User: The target is a PKD domain-containing protein from Methanosarcina.

Target sequence: MKIQFYDTSTGSPTSWKWDFGDGSKSYHQNPTHKYSKAGVYMVSLTVKNAKGSNTKTISGYIKVQ

Starting nanobody, numbered sequentially along the chain: EVQLVESGGGVVQPGGSLRLSCAASGFTISGTDMYWYRQAAGIERELIASILSERITLYVDSVKGRFTISRDNSENTMYLQMNSLRAEDTGLYYCAAVILDERDGEWKWYWGQGTLVTVSS

Structure prediction before any mutation:
């Protein structure tokens, strides 16, 4: 299953780190990721802004069928 | 009591648009992982779109660019805008939420009853 992710952050980030919960990561702002197996995954997004010191991590669960 | 109530389904021609609503009660949708699933006849429910926490949206490839998930925190309601509808989009559309139950520390899934979307020529 191929999924398109979007960061909707309003803080003008300059870097992105996605952890898709299946061992895969991406540094794109709005990546596409394919889950090869059905399951429940913890997805995390870590962002930094131009200051570099303002790191935020957001997590959520997805259920892939 | 947590409740999710979908509305906005109907019959539409291919290429048409519909906007689904998921009205939530018993919890605040702000910051909650929420989901749209659909179920065609004879098939398991499939994830189609989600809004995770405050800032992550996702779409399966089959609806990317056609469907938009959003929420209005002041109305405690999530939406699914569906454009460029196709026959294969026909199905029962469910919203869902995952909420921490503080009594046992476990995340619990809650589902609406569904709203029917029929795309037919």
């Amino acid at each position: 299953m191929k999924i398109q992710f979007y960061d909707t952050s309003t803080g003008s980030p300059t870097s992105w780190k996605w952890d898709f919960g299946d061992g895969s990561k991406s540094y794109h702002q709005n990546p596409t990721h394919k889950y090869s197996k059905a399951g429940v995954y913890m997805v995390s997004l870590t962002v930094k802004n131009a200051k570099g010191s303002n790191t935020k991590t957001i997590s959520g669960y997805i259920k892939v069928q | 009591e947590v409740q999710l109530v979908e509305s906005g389904g109907g019959v539409v021609q291919p290429g048409g648009s519909l906007r689904l609503s998921c009205a939530a009660s018993g919890f605040t949708i702000s910051g909650t992982d929420m989901y749209w699933y659909r179920q065609a006849a004879g098939i398991e429910r499939e994830l189609i779109a989600s809004i995770l926490s405050e800032r992550i949206t996702l779409y399966v490839d089959s609806v990317k660019g056609r469907f938009t998930i959003s929420r209005d925190n002041s109305e405690n309601t999530m939406y699914l805008q569906m454009n460029s509808l196709r026959a294969e989009d026909t199905g029962l559309y469910y919203c869902a939420a995952v909420i921490l139950d503080e009594r046992d520390g476990e995340w619990k899934w809650y589902w609406g009853q569904g709203t029917l979307v029929t795309v037919s020529s």

Expert: All structures and outcomes discussed here are computed predictions, not measurements.

User: In the first round, what does D33P do to the binder's affinity for the target?

Expert: It raises predicted affinity, so D33P becomes the current lead. In CDR1, binder D33 rests on target G60 and hydrogen-bonds to the backbone of target Y61, whereas proline makes no lasting contact. The contacts do not explain the gain, though proline may stiffen the loop. Elsewhere, binder E54 gains a backbone hydrogen bond to target T8.

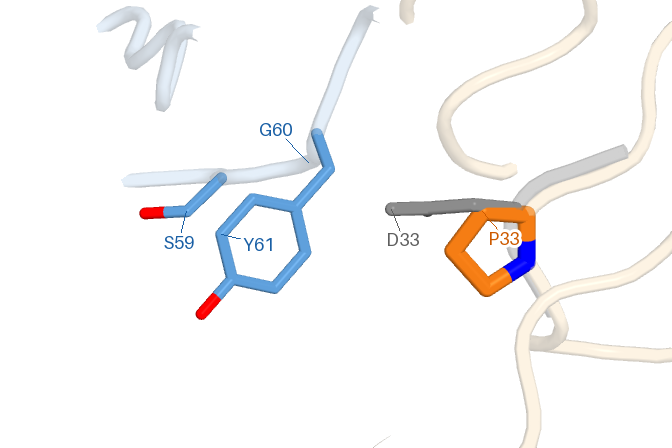
D33P beside target S59, G60 and Y61, with the old side chain gray, the new one orange and target residues blue. Only one of the repeated predictions is pictured each time, with dashes for its possible hydrogen bonds; the discussion ignores those that don't recur across predictions.

User: Does R55A+I56M hurt binding?

Expert: No, predicted binding is essentially unchanged, and the lead stays. In CDR2, alanine keeps binder R55's backbone hydrogen bonds to target T8 while removing a positive charge near target K56. Methionine keeps binder I56's contacts with target W18, L45 and I58, adding contact with S59 and a backbone bond to T8. The changes could each be neutral or could cancel.

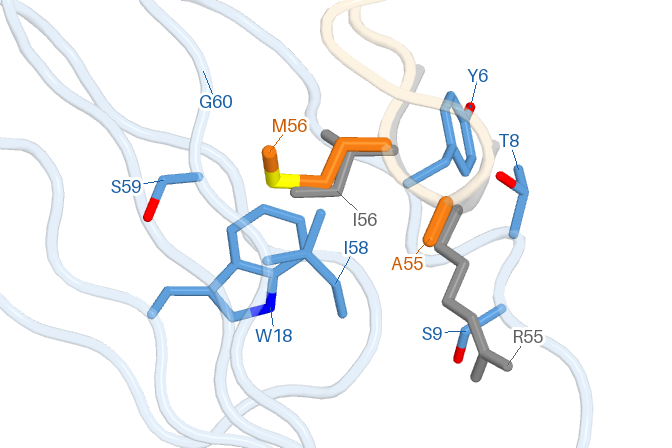
R55A+I56M with target T8, S9, W18, I58 and S59.

User: Is R55L+T57M deleterious to binding?

Expert: Yes, it is predicted to be deleterious. Both binder positions keep their backbone bonds, to target T8 and Y6 respectively, and methionine adds packing against T8. Binder K64, however, loses its hydrogen bond to target Q4. Neither change can be singled out, and the contacts offer no clear cause.

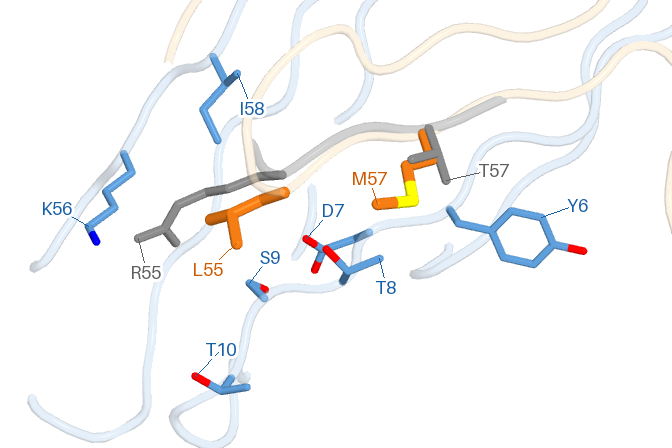
R55L+T57M with target Y6, T8, S9, K56 and I58.

User: Would you expect L52F+Y59V to help the binder engage the target?

Expert: No, it is expected to hinder engagement. In the current lead, binder L52 fits against target V43, G60 and I62, and binder Y59 lies on target Y6. The variant cannot be placed reliably, so its contacts are unknown. Phenylalanine may crowd its site, or valine may cover the target's ring poorly.

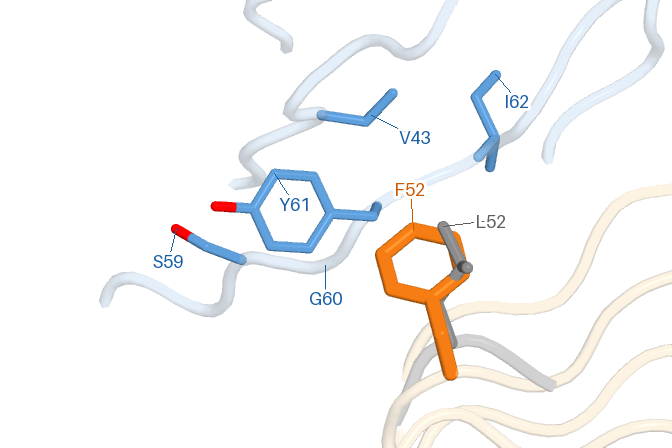
L52F with target V43, G60 and I62.

User: Classify the effect of E54N on binding as increased, decreased or unchanged.

Expert: Unchanged in the prediction, so it is not kept. Asparagine makes the same backbone hydrogen bond to target T8 as binder E54, which suggests that the negative charge at this CDR2 position matters little.

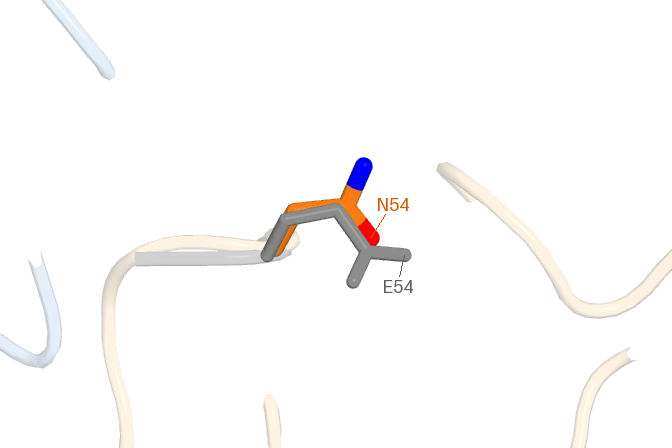
E54N, with no target residue near enough to be drawn.

User: Is the effect of E54N+L58D on affinity positive, negative or null?

Expert: Strongly negative, as modelled, and no dependable complex emerges. Since E54N alone is neutral, L58D is the likely cause. Binder L58 normally sits against I3 and F5 on a target strand, and burying a charged aspartate on those hydrophobic side chains would probably be costly.

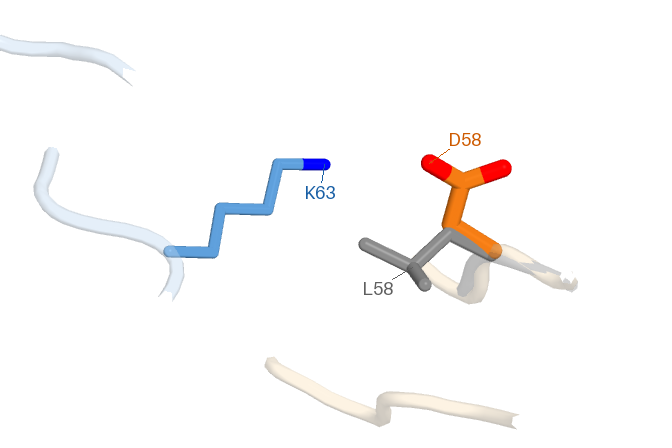
L58D with target K63, the old binder laid onto the new pose.

User: What does L52G+R55Q do to affinity?

Expert: It lowers predicted affinity sharply and leaves the binder's placement uncertain. Glycine removes the side chain with which binder L52 covers target V43, G60 and I62. That is a plausible cause, although glutamine's effect beside target S9 and I58 cannot be separated from it.

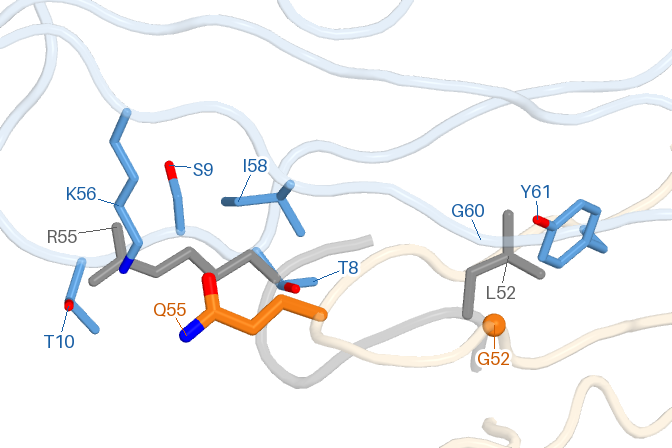
L52G+R55Q with target T8, S9, K56, I58 and G60.

User: Does I56M on its own hurt binding?

Expert: Yes, it hurts predicted binding. Binder I56 nestles among target W18, L45 and I58; here methionine reaches target S59 but gives up L45. Compact, branched isoleucine seems to fit this hydrophobic patch better. The result also suggests that R55A offsets a penalty in the earlier R55A+I56M round.

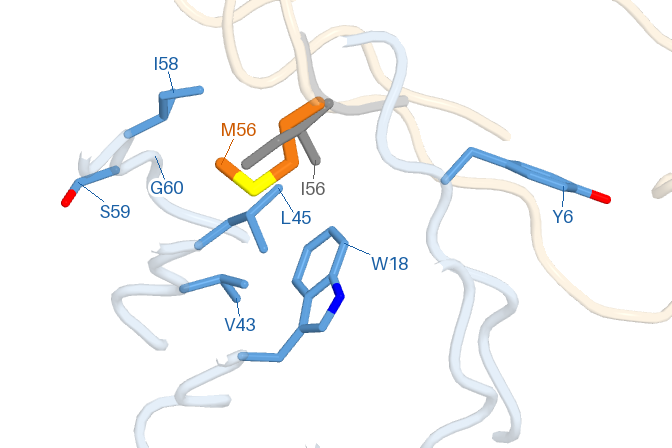
I56M with target W18, L45, I58 and S59.

User: Is R55L+L58I deleterious?

Expert: Yes, modelled binding weakens. Binder L55 preserves the backbone bonds to target T8 and the packing against S9 and I58. The binder's new I58 still meets target I3 and F5 and adds I62, so lost contacts do not explain the decline. Both pairs containing R55L fare worse, but neither isolates it.

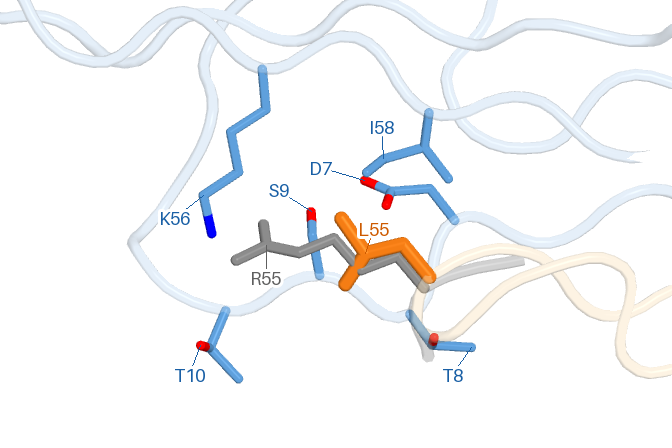
R55L with target T8, S9, K56 and I58.

User: Would you expect T57S to help engagement?

Expert: No, it is predicted to hinder it. Serine keeps the backbone-to-backbone hydrogen bond between binder T57 and target Y6, so the contacts show no cause. Threonine's branched side chain favors an extended strand, and serine may hold that shape less well.

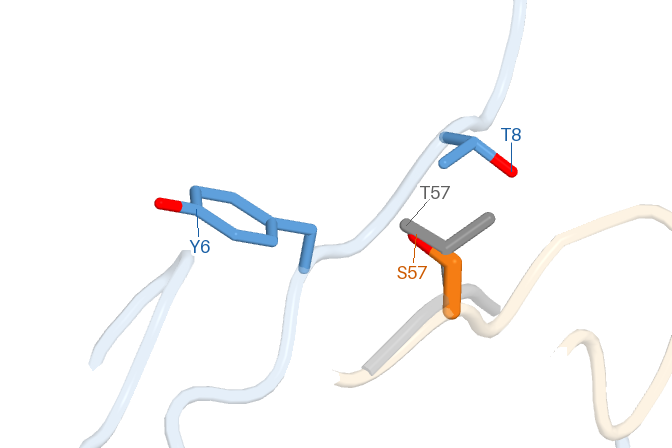
T57S with target Y6 and T8.

User: How would you classify binding after I56R: increased, decreased or unchanged?

Expert: Greatly decreased in the prediction, with no trustworthy binding arrangement. Binder I56 occupies the hydrophobic patch formed by target W18, L45 and I58. Arginine is long and charged, and those residues probably cannot compensate it for the water it must shed.

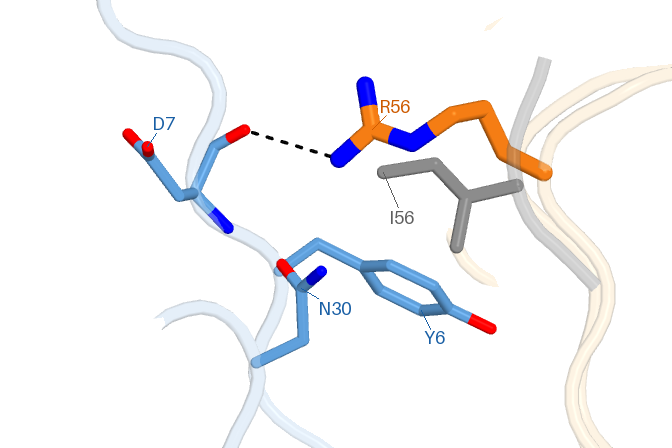
I56R with target Y6, D7 and N30, the old binder laid onto the new pose.

User: Is the effect of E54G+T57I positive, negative or null?

Expert: Positive for predicted affinity, and both changes join D33P in the current lead. Binder I57 keeps the backbone bond to target Y6 and adds packing against Y6 and T8. Binder G54 only grazes target T8, losing its hydrogen bond, and binder K64 loses its bond to target Q4. Isoleucine may help by combining threonine's branching with more hydrophobic surface, but glycine's flexibility could also contribute.

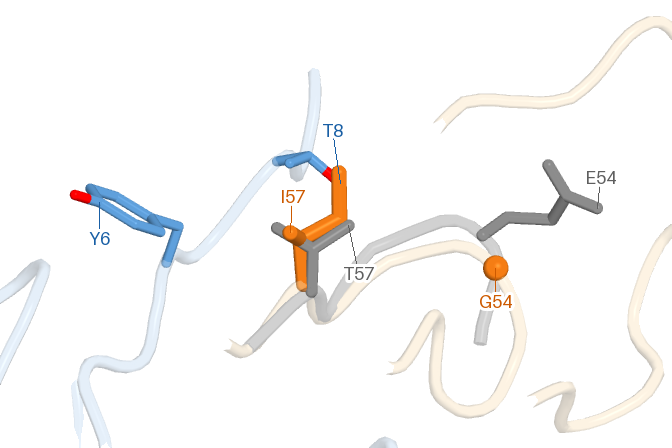
E54G+T57I with target Y6 and T8.

User: What does R55S+Y59A do to affinity?

Expert: It lowers computed affinity. Binder S55 keeps the backbone bonds to target T8 and picks up contact with S9. Binder A59 still pairs with the backbone of target Q4, and binder K64 regains its bond to Q4, but the tyrosine's packing against target Y6 disappears. Losing that aromatic contact is a plausible cause, though the pair does not isolate it.

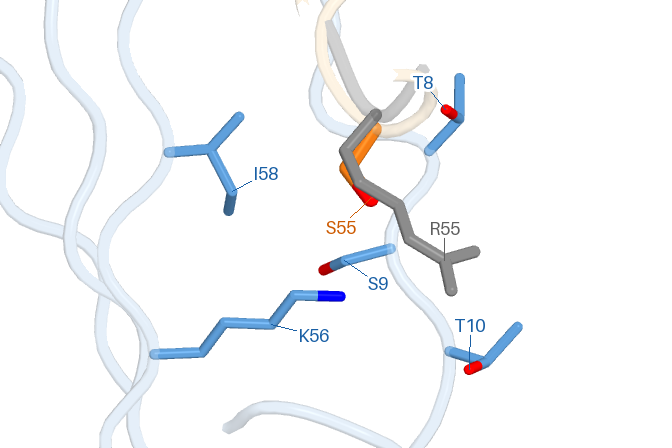
R55S with target T8, S9, K56 and I58.

User: Does I56P hurt binding?

Expert: Yes, predicted binding suffers badly, and the binder finds no convincing position. Proline probably cannot fill binder I56's place among target W18, L45 and I58. Its ring may also distort the CDR2 backbone between the neighbors that bond to target T8 and Y6.

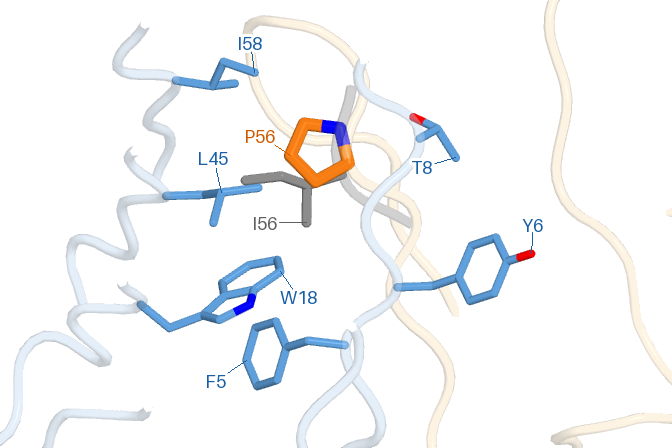
I56P with target Y6, T8, W18, L45 and I58.

User: Is L58M+Y59N deleterious?

Expert: Yes, severely so in the prediction, which is too uncertain to show new contacts. In the current lead, binder L58 covers target I3 and F5, while binder Y59 bonds to target Q4 and leans on Y6. A flexible methionine and a small polar asparagine may together loosen the grip on this strand.

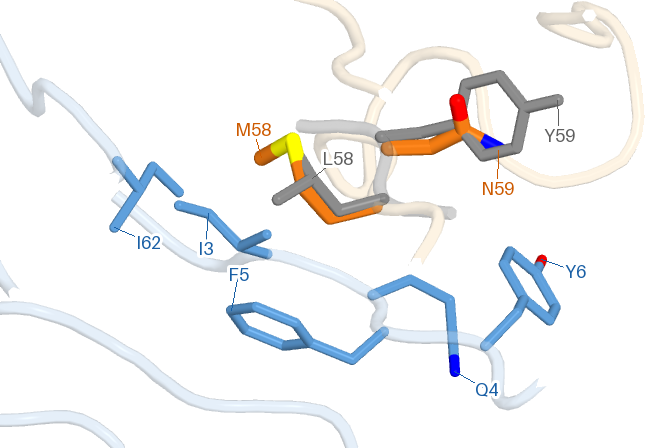
L58M+Y59N with target I3, Q4, F5, Y6 and I62.

User: Would you expect S30R+I56M to help?

Expert: No, engagement is expected to weaken. Binder position 30, in CDR1, has no persistent target contact with either side chain. Binder M56 retains target W18, L45 and I58 and adds S59, while binder R55 now presses against the like-charged target K56. The decline agrees with I56M alone, suggesting that touching more residues need not mean fitting better.

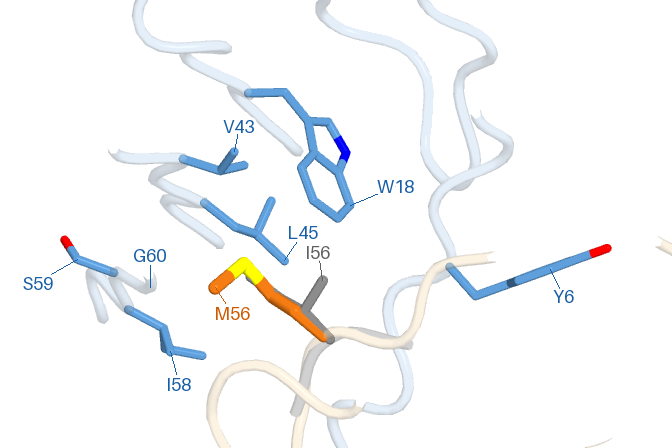
I56M with target W18, V43, L45, I58 and S59.

User: Classify the effect of R55G+V98N on binding.

Expert: Greatly increased, by prediction, and both changes enter the current lead. Binder G55 keeps the backbone bonds to target T8, gives up packing against target I58 and removes the positive charge near target K56. In CDR3, binder N98 just brushes target Y61, where valine has no stable contact. Binder K64 recovers its bond to target Q4, and binder I57 stops packing against target Y6. Less repulsion and a more flexible turn could explain the gain, but V98N may share the credit.

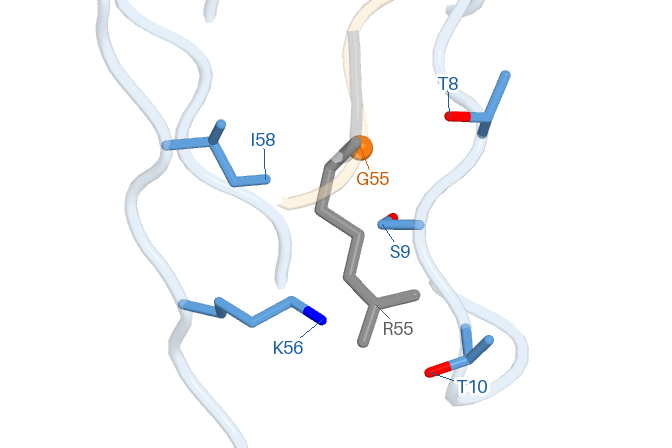
R55G with target T8, S9, K56 and I58.

User: Is the effect of Y35M+L58I positive, negative or null?

Expert: Strongly negative for predicted affinity, so the lead stands. In CDR1, binder Y35 hydrogen-bonds to the backbone of target Y61 and lies against Y61 and I62; methionine hardly reaches Y61. Binder I58 keeps contact with target I3 and F5. Elsewhere, binder I57 regains packing against target Y6, and binder L47 loses its backbone bond to target Q65. Losing tyrosine's ring and hydroxyl seems the likelier cause, though L58I may contribute.

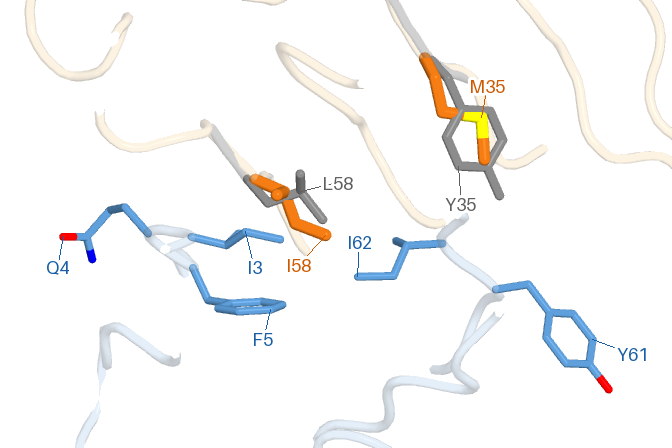
Y35M+L58I with target I3, F5, Y61 and I62.

User: Which design is best overall?

Expert: The one carrying D33P+E54G+R55G+T57I+V98N. It is predicted to bind far better than the starting nanobody, with moderate confidence in the modelled interface.

Final sequence: EVQLVESGGGVVQPGGSLRLSCAASGFTISGTPMYWYRQAAGIERELIASILSGGIILYVDSVKGRFTISRDNSENTMYLQMNSLRAEDTGLYYCAANILDERDGEWKWYWGQGTLVTVSS

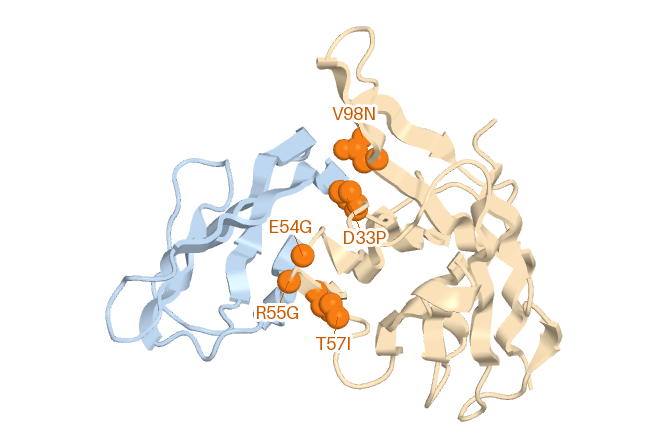
The whole final complex, with the target pale blue, the binder pale orange and side chains that differ from the start as orange spheres.

User: What does this target want from a binder?

Expert: The predictions favor a binder that pairs its backbone with the target's first strand and the adjoining loop: binder G55, I57, Y59 and D61 bond to target T8, Y6, Q4 and K2, respectively. Along that stretch they favor well-fitted hydrophobic side chains. On the binder, that means isoleucine at 56 for target W18, L45 and I58, leucine at 58 for target I3 and F5, and probably a branched residue at 57 and an aromatic ring at 59.

Toward the target's other end, they favor keeping binder L52 against target G60 and I62, and binder Y35 against target Y61, though both inferences rest on paired changes. Binder W107 also meets target Y61, and the binder's framework residues Y37, R45 and L47 bond to target K63 or Q65, but no round varies them.

The best predicted design also has proline at 33, asparagine at 98 and glycines at 54 and 55, leaving no arginine beside target K56. The predictions argue against charge at binder 56 or 58, proline or methionine at 56 and serine at 57, and more tentatively against replacing L52 or removing the rings of Y35 and Y59.